User: How can a binder cover exposed methionines, leucines and phenylalanines while also suiting the charged side chains among them? That is the problem at this site on the biotin carboxyl carrier protein of acetyl-CoA carboxylase from Agrilactobacillus.

Target: MDQETLFKLLQTFDESTVREMDLDFDGAHVYLSKNETSAPVAPSIPGPVAANAAPATAPAKAGGAGKPAAKVPDKRSVIKAQLVGVVYLQPAPDKNNYVHVGDHIQKGQIVCVIEAMKMLTEVKSEFNGTVVSIDVHNEDMVDFDQPLMTIQPD

Starting 66-residue minibinder: GDEARLAAYRAELARLGRYMRMLAAKRGGPAAEMRQNVYLELAIDYVETADGMNRLIARMERKRNN

A model of the two together, with the target as the first chain:
């Protein structure tokens, strides 16, 4: 956990009109309140996101990772996220995607970008091949090692 | 106008909340610290956005009372 970012959050919260904040991230739970710990305060508009246990995300069911025996699917390669952030499949909101299913791509070709910590990081293919599937949607939050695209290598 | 700005604030809060919930649903692994840092940045953005919305609503209520 970055201490400077945590301190900035606390300072931003303290200086704002937000009265209550309930955070849950990766096993840490942080609850902040200006309301009832010091004195009654004027009514305020609720600010913090209520903790949602899980956004009942539909399980993304790629057709199995199973290994068919005699039909080795290990020819497929997966381009994975190398950082946590928001993925963008196009260079700008009104532009076409970097790649589409069925496109041939070359090693080093930019296939998407990930925004994290106010920086854009280009994701480059490690393979020559053809895009079999795009396993994320534009503006999805992705985790480290999360599959982004599946490639059939040349 | 004020109504369009309010709708923009609500949309941004919904977007930030979605991202924070997706990160909060994940646990452990080599990216745990990175997820924590990204989550904290999103939380800062959320607080700033909520604060702006609160101030806009207060301004809109003053106009209605005049």
């Amino acid at each position: 956990m970055d201490q400077e970012t945590l301190f900035k959050l606390l300072q931003t919260f303290d200086e704002s009109t937000v009265r209550e904040m309930d955070l849950d991230f990766d096993g840490a739970h942080v609850y902040l309140s200006k309301n009832e710990t010091s004195a009654p305060v004027a009514p305020s508009i609720p600010g913090p996101v209520a903790a949602n246990a899980a956004p009942a995300t539909a399980p993304a069911k790629a057709g199995g990772a199973g290994k068919p025996a005699a039909k080795v699917p290990d020819k497929r390669s997966v381009i994975k996220a190398q950082l946590v952030g928001v993925v963008y499949l196009q260079p700008a909101p009104d532009k076409n995607n970097y790649v589409h299913v069925g496109d041939h791509i070359q090693k080093g070709q930019i296939v998407c970008v990930i925004e994290a910590m106010k920086m854009l990081t280009e994701v480059k293919s490690e393979f020559n091949g053809t895009v079999v599937s795009i396993d994320v949607h534009n503006e999805d939050m992705v985790d480290f090692d999360q599959p982004l695209m599946t490639i059939q290598p040349d | 106008g004020d109504e369009a700005r309010l709708a923009a604030y609500r949309a941004e809060l919904a977007r930030l909340g979605r991202y924070m919930r997706m990160l909060a649903a994940k646990r452990g692994g080599p990216a745990a610290e990175m997820r924590q840092n990204v989550y904290l940045e999103l939380a800062i953005d959320y607080v700033e956005t909520a604060d702006g919305m609160n101030r806009l609503i207060a301004r809109m209520e003053r106009k209605r009372n005049n």

Advisor: The binder meets it with two helices and their connecting loop. All structures and outcomes here are computed, not measured. Each variant is built on and compared with the best design so far, and its mutations are kept only if it does better.

User: Start with Ala31Trp+Tyr39Arg+Tyr46Arg. Loop residue Ala31 touches target Phe144. In the second helix, Tyr39 lies against target Leu23, Asp24 and Phe25, while Tyr46 has no steady partner. Does binding drop?

Advisor: Yes, predicted binding drops sharply, with no reliable bound arrangement. Tryptophan may crowd the loop, or arginine may poorly replace Tyr39's aromatic packing.

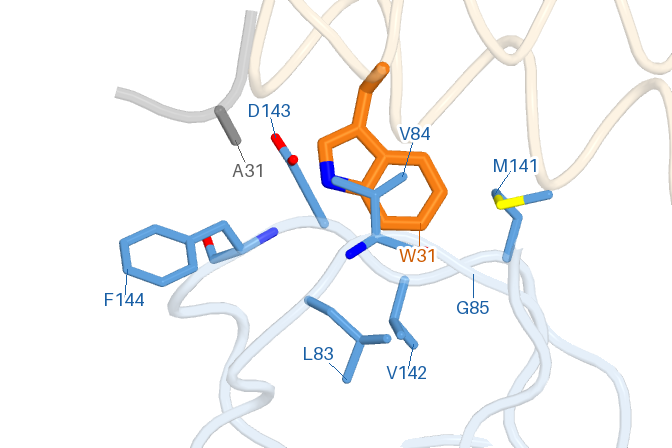
Ala31Trp is overlaid on the earlier pose near target Val84 and Phe144, with the old side chain gray, the new one orange and target residues blue. Dashes in these pictures mark polar contacts in a single prediction; some don't hold up in repeat predictions, and the text doesn't count them.

User: In the helices, Gly17 has no steady contact, Met34 touches target Leu83 and Val84, and Glu41 touches target Thr5 and Met117. Gly17Ala+Met34Gln+Glu41Asp would impair recognition. True?

Advisor: Not true; predicted recognition improves, and all three are kept. Gln34 adds a hydrogen bond to target Val84's backbone, and Asp41 trades target Thr5 for a salt bridge with Lys118. Either could help, as could Ala17 by steadying the first helix.

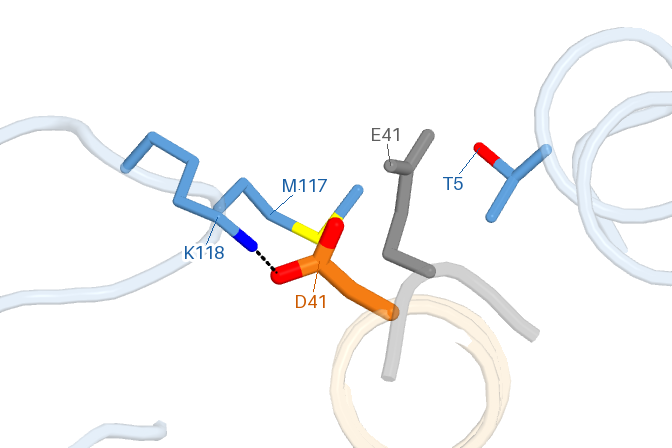
Glu41Asp is shown with target Thr5, Met117 and Lys118.

User: Loop residue Arg27 forms a salt bridge with target Asp24, second-helix Asp45 forms one with target Lys118, and Glu61 has no partner. Up, down or flat for Arg27Met+Asp45Asn+Glu61Ile?

Advisor: Far down in the prediction, with no dependable complex. Losing both salt bridges together is a plausible cause.

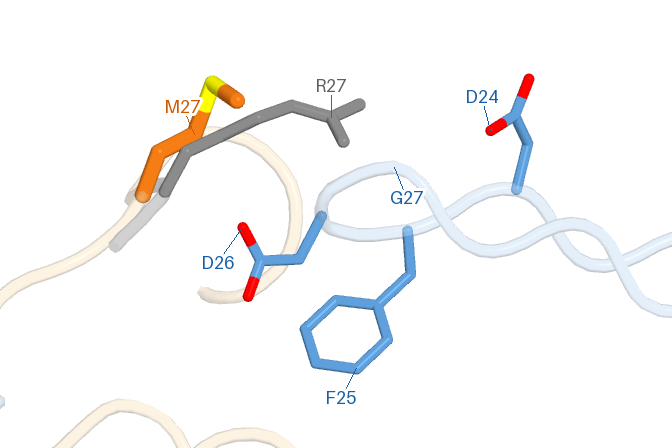
Arg27Met is shown with target Asp24 and Asp26.

User: Judge Ala31Val alone, where alanine touches target Phe144. Does binding drop?

Advisor: Yes, modelled binding drops. Valine still touches Phe144, but binder Arg35 leaves target Val84, suggesting that the branched side chain disturbs nearby packing.

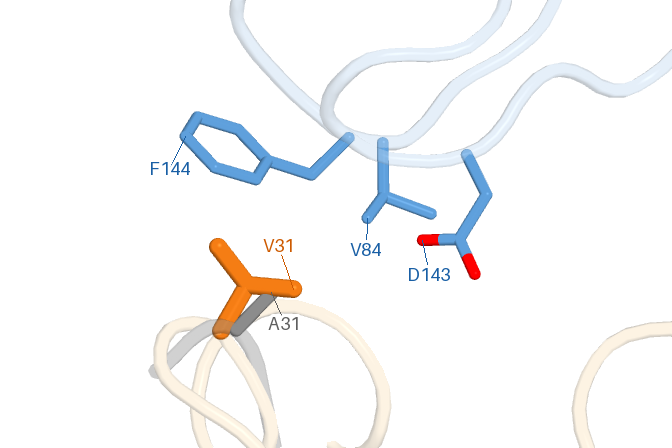
Ala31Val is shown with target Val84, Asp143 and Phe144.

User: First-helix Tyr19 contacts target Val86, Met141 and the Glu139 backbone. Ala24 touches target Phe25, Arg27 target Asp24 and Asp26, and Ala31 target Phe144. Tyr19Arg+Ala24Ser+Arg27Ala+Ala31Val would impair recognition. True?

Advisor: Not true; it is predicted to improve, so all four carry forward. Arg19 preserves tyrosine's contacts, Ser24 only grazes the target, Ala27 gives up the salt bridge, and binder Gln36 gains hydrogen bonds to target Met1 and Asp26. Val31 hurt alone, so its companions may offset or remove its cost.

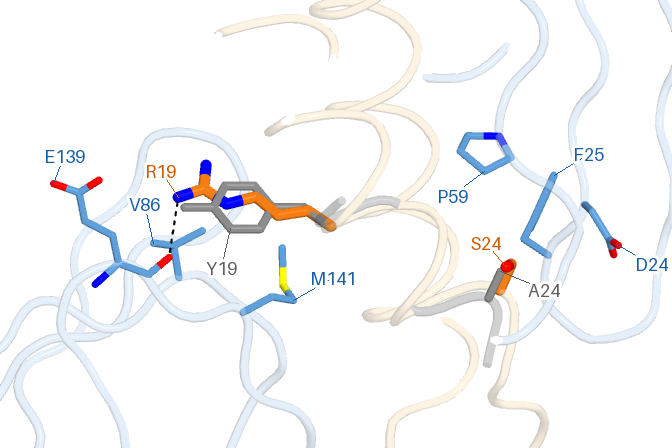
Tyr19Arg+Ala24Ser is shown with target Phe25, Val86, Glu139 and Met141.

User: Ser24 grazes target Asp24 and Phe25, Asp41 pairs with target Lys118, and second-helix Val47 touches target Thr12 and Val18. Up, down or flat for Ser24Ala+Asp41Glu+Val47Ile?

Advisor: Down, by a large computed margin. Ile47 also reaches target Phe13 and Met21, but Glu41 lacks the salt bridge, and binder Leu40 and Ala43 lose target Leu6 and Leu9, respectively. The larger side chains may lift the helix.

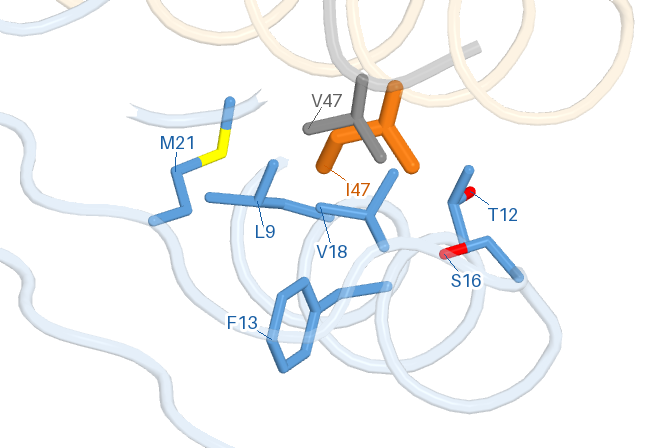
Val47Ile is shown with target Thr12, Phe13, Val18 and Met21.

User: Loop residue Lys26 forms a salt bridge with target Asp143. Does binding drop with Lys26Ser?

Advisor: Yes, it is predicted to drop steeply, and no convincing complex emerges. Short, neutral serine cannot replace that charge pair, which probably anchors the loop.

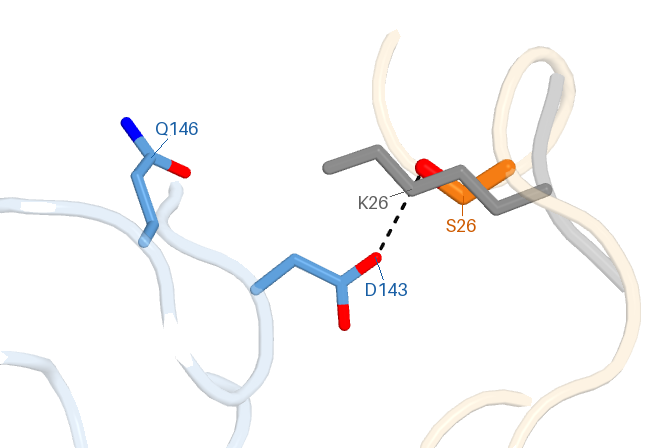
Lys26Ser is shown with target Asp143 and Gln146.

User: First-helix Met22 and Leu23 cover target Met141, while second-helix Glu48 touches target Thr12. Met22Leu+Leu23Glu+Glu48Ile would impair recognition. True?

Advisor: True, predicted recognition suffers badly, leaving the binder's placement uncertain. A carboxylate against target Val84 and Met141 seems costly, though Leu23Glu is not isolated here.

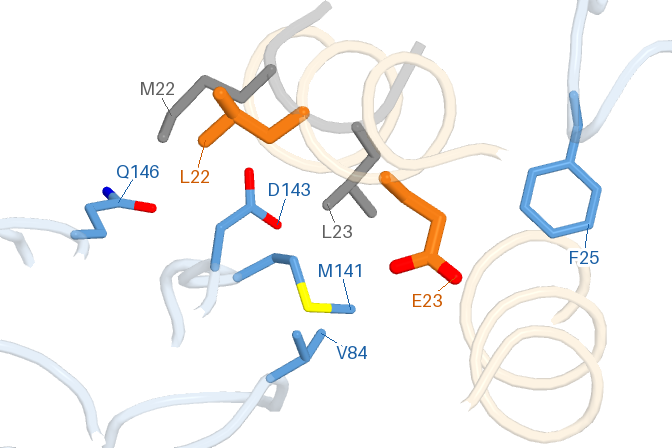
Met22Leu+Leu23Glu is shown with target Val84 and Met141.

User: In the second helix, Ile44 rests on target Lys8 and Leu9, Ala50 brushes target Val18, and Arg64 has no partner. Up, down or flat for Ile44Pro+Ala50Ser+Arg64Gln?

Advisor: Sharply down, with no trustworthy pose predicted. Proline is the likeliest cause, since it lacks the backbone hydrogen that helps hold a helix together.

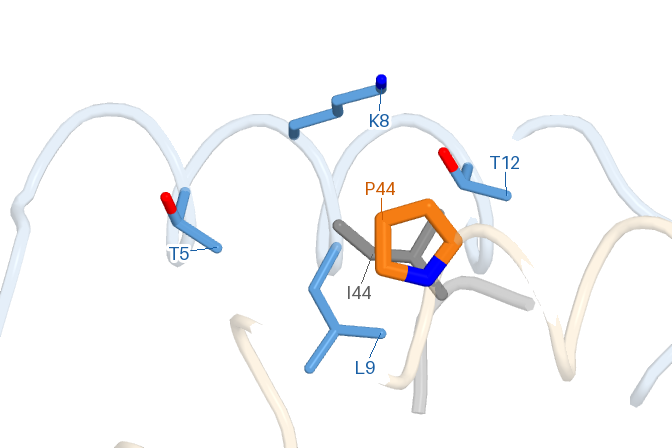
Ile44Pro is overlaid on the earlier pose near target Lys8 and Leu9.

User: Binder Leu23 sits against target Val84 and Met141. Does binding drop with Leu23Met?

Advisor: Yes, modelled binding drops greatly. Methionine keeps both contacts, and binder Val31 and Val38 gain packing, although Ala27 loses target Asp26. The contacts do not explain so large a loss.

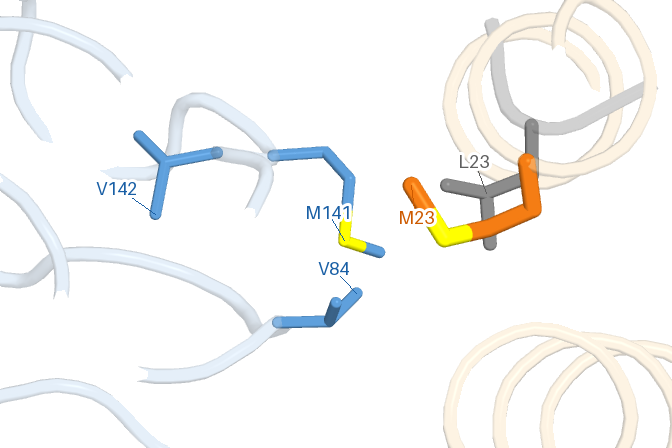
Leu23Met is shown with target Val84, Met141 and Val142.

User: Second-helix Ile57 makes no steady target contact. Ile57Glu would impair recognition. True?

Advisor: Not true; predicted recognition improves greatly, giving the best design so far. Glu57 has no steady contact either, but binder Ser24 now hydrogen-bonds to target Asp24's backbone, Val38 touches target Met117, and Arg55 touches target Thr17. The effect looks indirect, perhaps because glutamate suits a water-facing position.

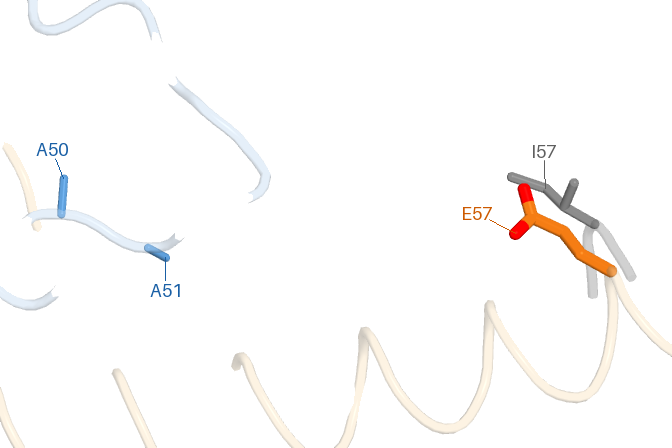
Ile57Glu is shown with target Ala50 and Ala51.

User: Along that helix, Ala32 brushes target Asp26, Glu33 hydrogen-bonds to target Met1, Leu40 nestles among target Met1, Thr5, Leu6 and Phe25, and Arg55 touches target Thr17. Up, down or flat for Ala32Phe+Glu33Val+Leu40Lys+Arg55Gln?

Advisor: Far down, without a reliable modelled complex. Burying lysine's charge in leucine's greasy pocket may be the main cost, though the others could contribute.

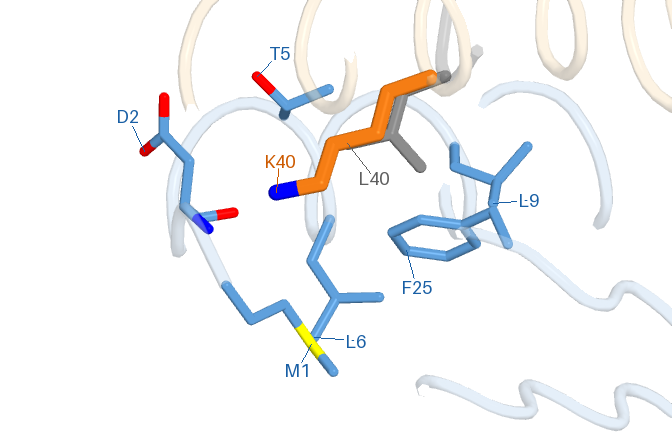
Leu40Lys is shown with target Met1, Thr5, Leu6 and Phe25.

User: Ala27 touches target Asp26, Val31 target Phe144, Asp41 target Met117 and Lys118, and Leu42 target Met141. Does binding drop with Ala27Lys+Val31Ala+Asp41Ser+Leu42Tyr?

Advisor: Yes, the predicted drop is large. Ala31 and Tyr42 keep those partners, but Lys27 only skims the target and Ser41 loses the salt bridge. Binder Arg19, Met22 and Leu23 also lose contacts, so both helices may sit less well.

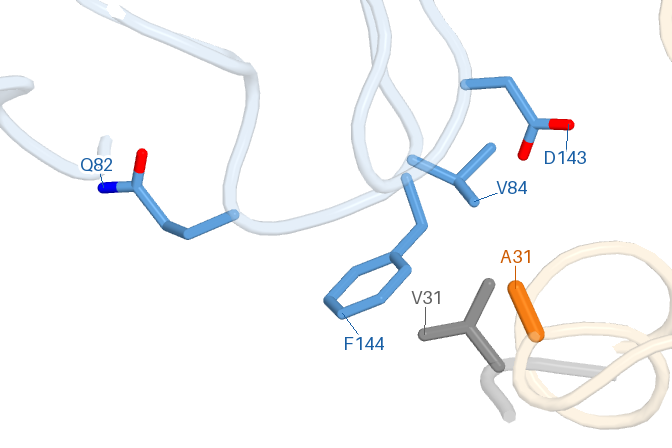
Val31Ala is shown with target Val84 and Phe144.

User: Arg19 and Met22 flank target Met141, Ala27 touches target Asp26, and second-helix Asn54 hydrogen-bonds to target Thr17. Arg19Tyr+Met22Arg+Ala27Leu+Asn54His would impair recognition. True?

Advisor: True, severe impairment is predicted, with no clear docking position. Tyr19 fitted earlier designs, so suspicion falls on the others, particularly charged Arg22 beside nonpolar target Met141 and Val142.

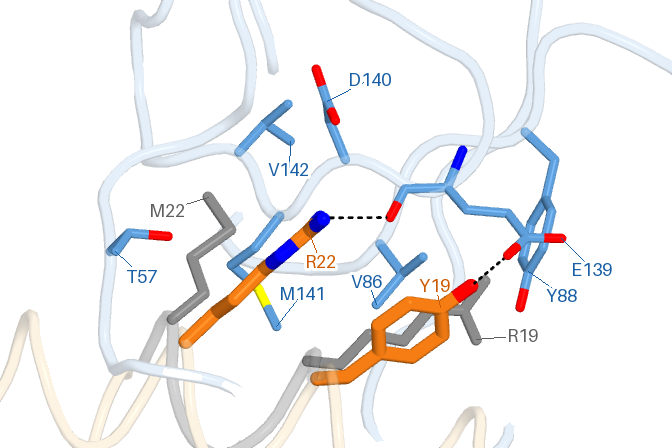
Arg19Tyr+Met22Arg is shown with target Val86, Glu139, Met141 and Val142.

User: Val31 rests on target Phe144. Up, down or flat for Val31Ile?

Advisor: Down, in the prediction. Isoleucine keeps Phe144 and reaches target Val84, which binder Arg35 loses. That echoes Ala31Val alone and suggests that bulk here competes with Arg35.

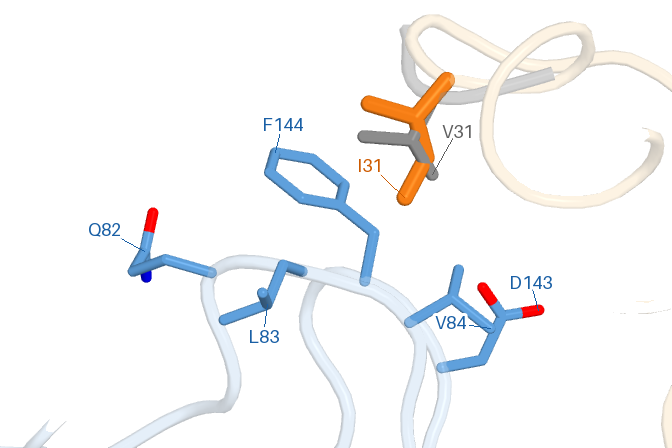
Val31Ile is shown with target Val84 and Phe144.

User: Ala27 touches target Asp26, Gln34 hydrogen-bonds to target Val84, and second-helix Ala43 touches target Leu9. Does binding drop with Ala27Glu+Gln34Asn+Ala43Ser?

Advisor: Yes, computed binding falls steeply, and the pose is unresolved. Glutamate may repel target Asp26, asparagine may fall short of the hydrogen bond, and serine may suit a leucine neighbour poorly.

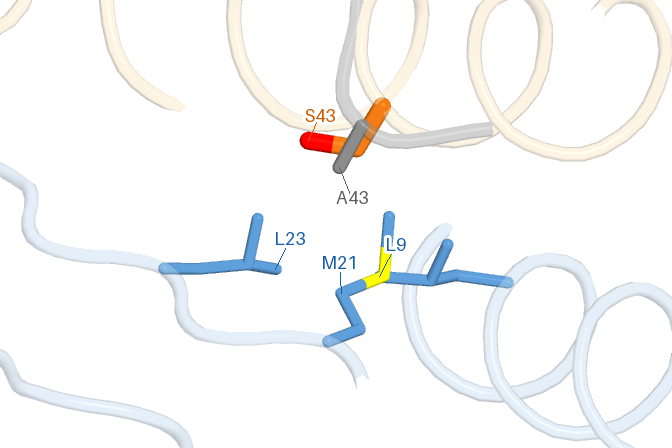
Ala43Ser is shown with target Leu9, Met21 and Leu23.

User: On the second helix, Val38 contacts target Val84 and Met117, Ile44 target Lys8 and Leu9, and Glu48 target Thr12. Val38His+Ile44Arg+Glu48Ser would impair recognition. True?

Advisor: True, recognition is expected to be much poorer, with no credible complex. Polar replacements probably spoil the hydrophobic face, and Arg44 may repel target Lys8.

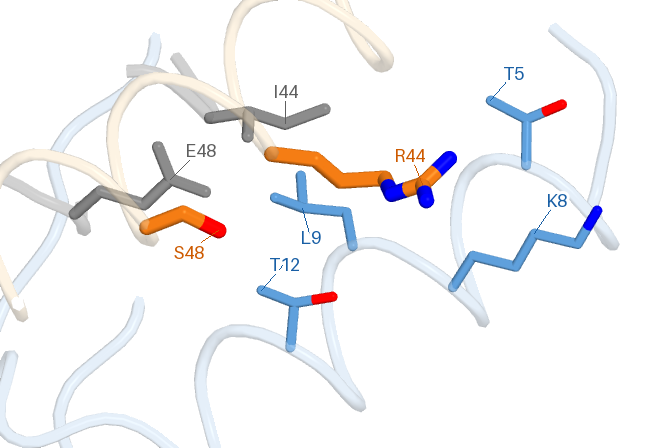
Ile44Arg+Glu48Ser is shown with target Lys8, Leu9 and Thr12.

User: Binder Ser24 hydrogen-bonds to the backbone of target Asp24. Up, down or flat for Ser24Asp?

Advisor: Far down, as modelled. The new aspartate touches target Phe25 but loses the hydrogen bond, and binder Ala27 leaves target Asp26. Repulsion from this acidic stretch is a likely reason.

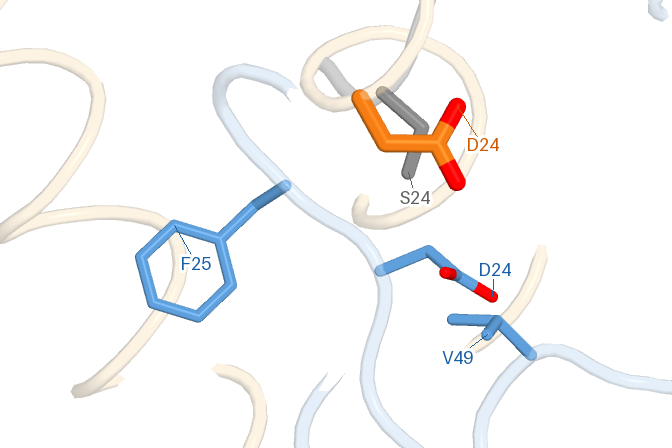
Ser24Asp is shown with target Asp24 and Phe25.

User: Which design is best overall, and what does this target want?

Advisor: The best carries Gly17Ala+Tyr19Arg+Ala24Ser+Arg27Ala+Ala31Val+Met34Gln+Glu41Asp+Ile57Glu. It is predicted to bind far better than the start, with a confidently modelled interface.

Its sequence: GDEARLAAYRAELARLARRMRMLSAKAGGPVAEQRQNVYLDLAIDYVETADGMNRLEARMERKRNN

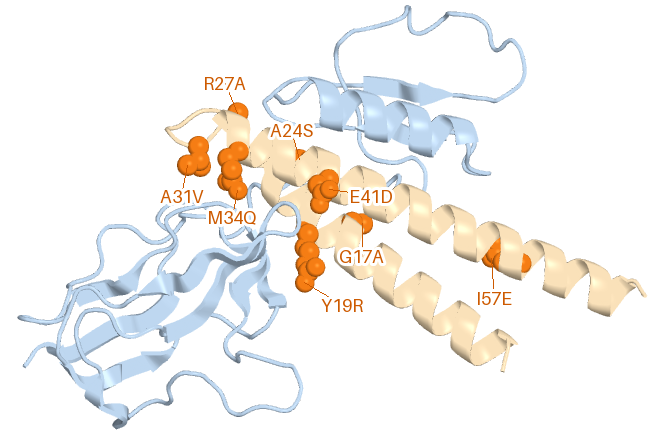
The whole complex shows the target in pale blue and the binder in pale orange, with side chains changed from the start as orange spheres.

The predictions favor nonpolar packing from both binder helices: Met22 and Leu23 over target Met141, Val38 against target Val84 and Met117, and Leu40, Ala43, Ile44 and Val47 along the target's N-terminal helix, with aromatic Tyr39 beside target Phe25.

Around that core they favor matched charges, binder Lys26 with target Asp143 and Asp41 with target Lys118, plus neutral Ser24 and Gln34 hydrogen-bonding to the target backbone. Away from the interface, they prefer glutamate to isoleucine at binder position 57. Single mutations support the choices at 23, 24, 26 and 57, while the others rest on contacts and combined changes.

They argue against methionine at binder position 23, aspartate at 24, losing the lysine at 26 and growing beyond valine at 31. Less directly, they disfavor charges in the nonpolar patches and proline within the second helix.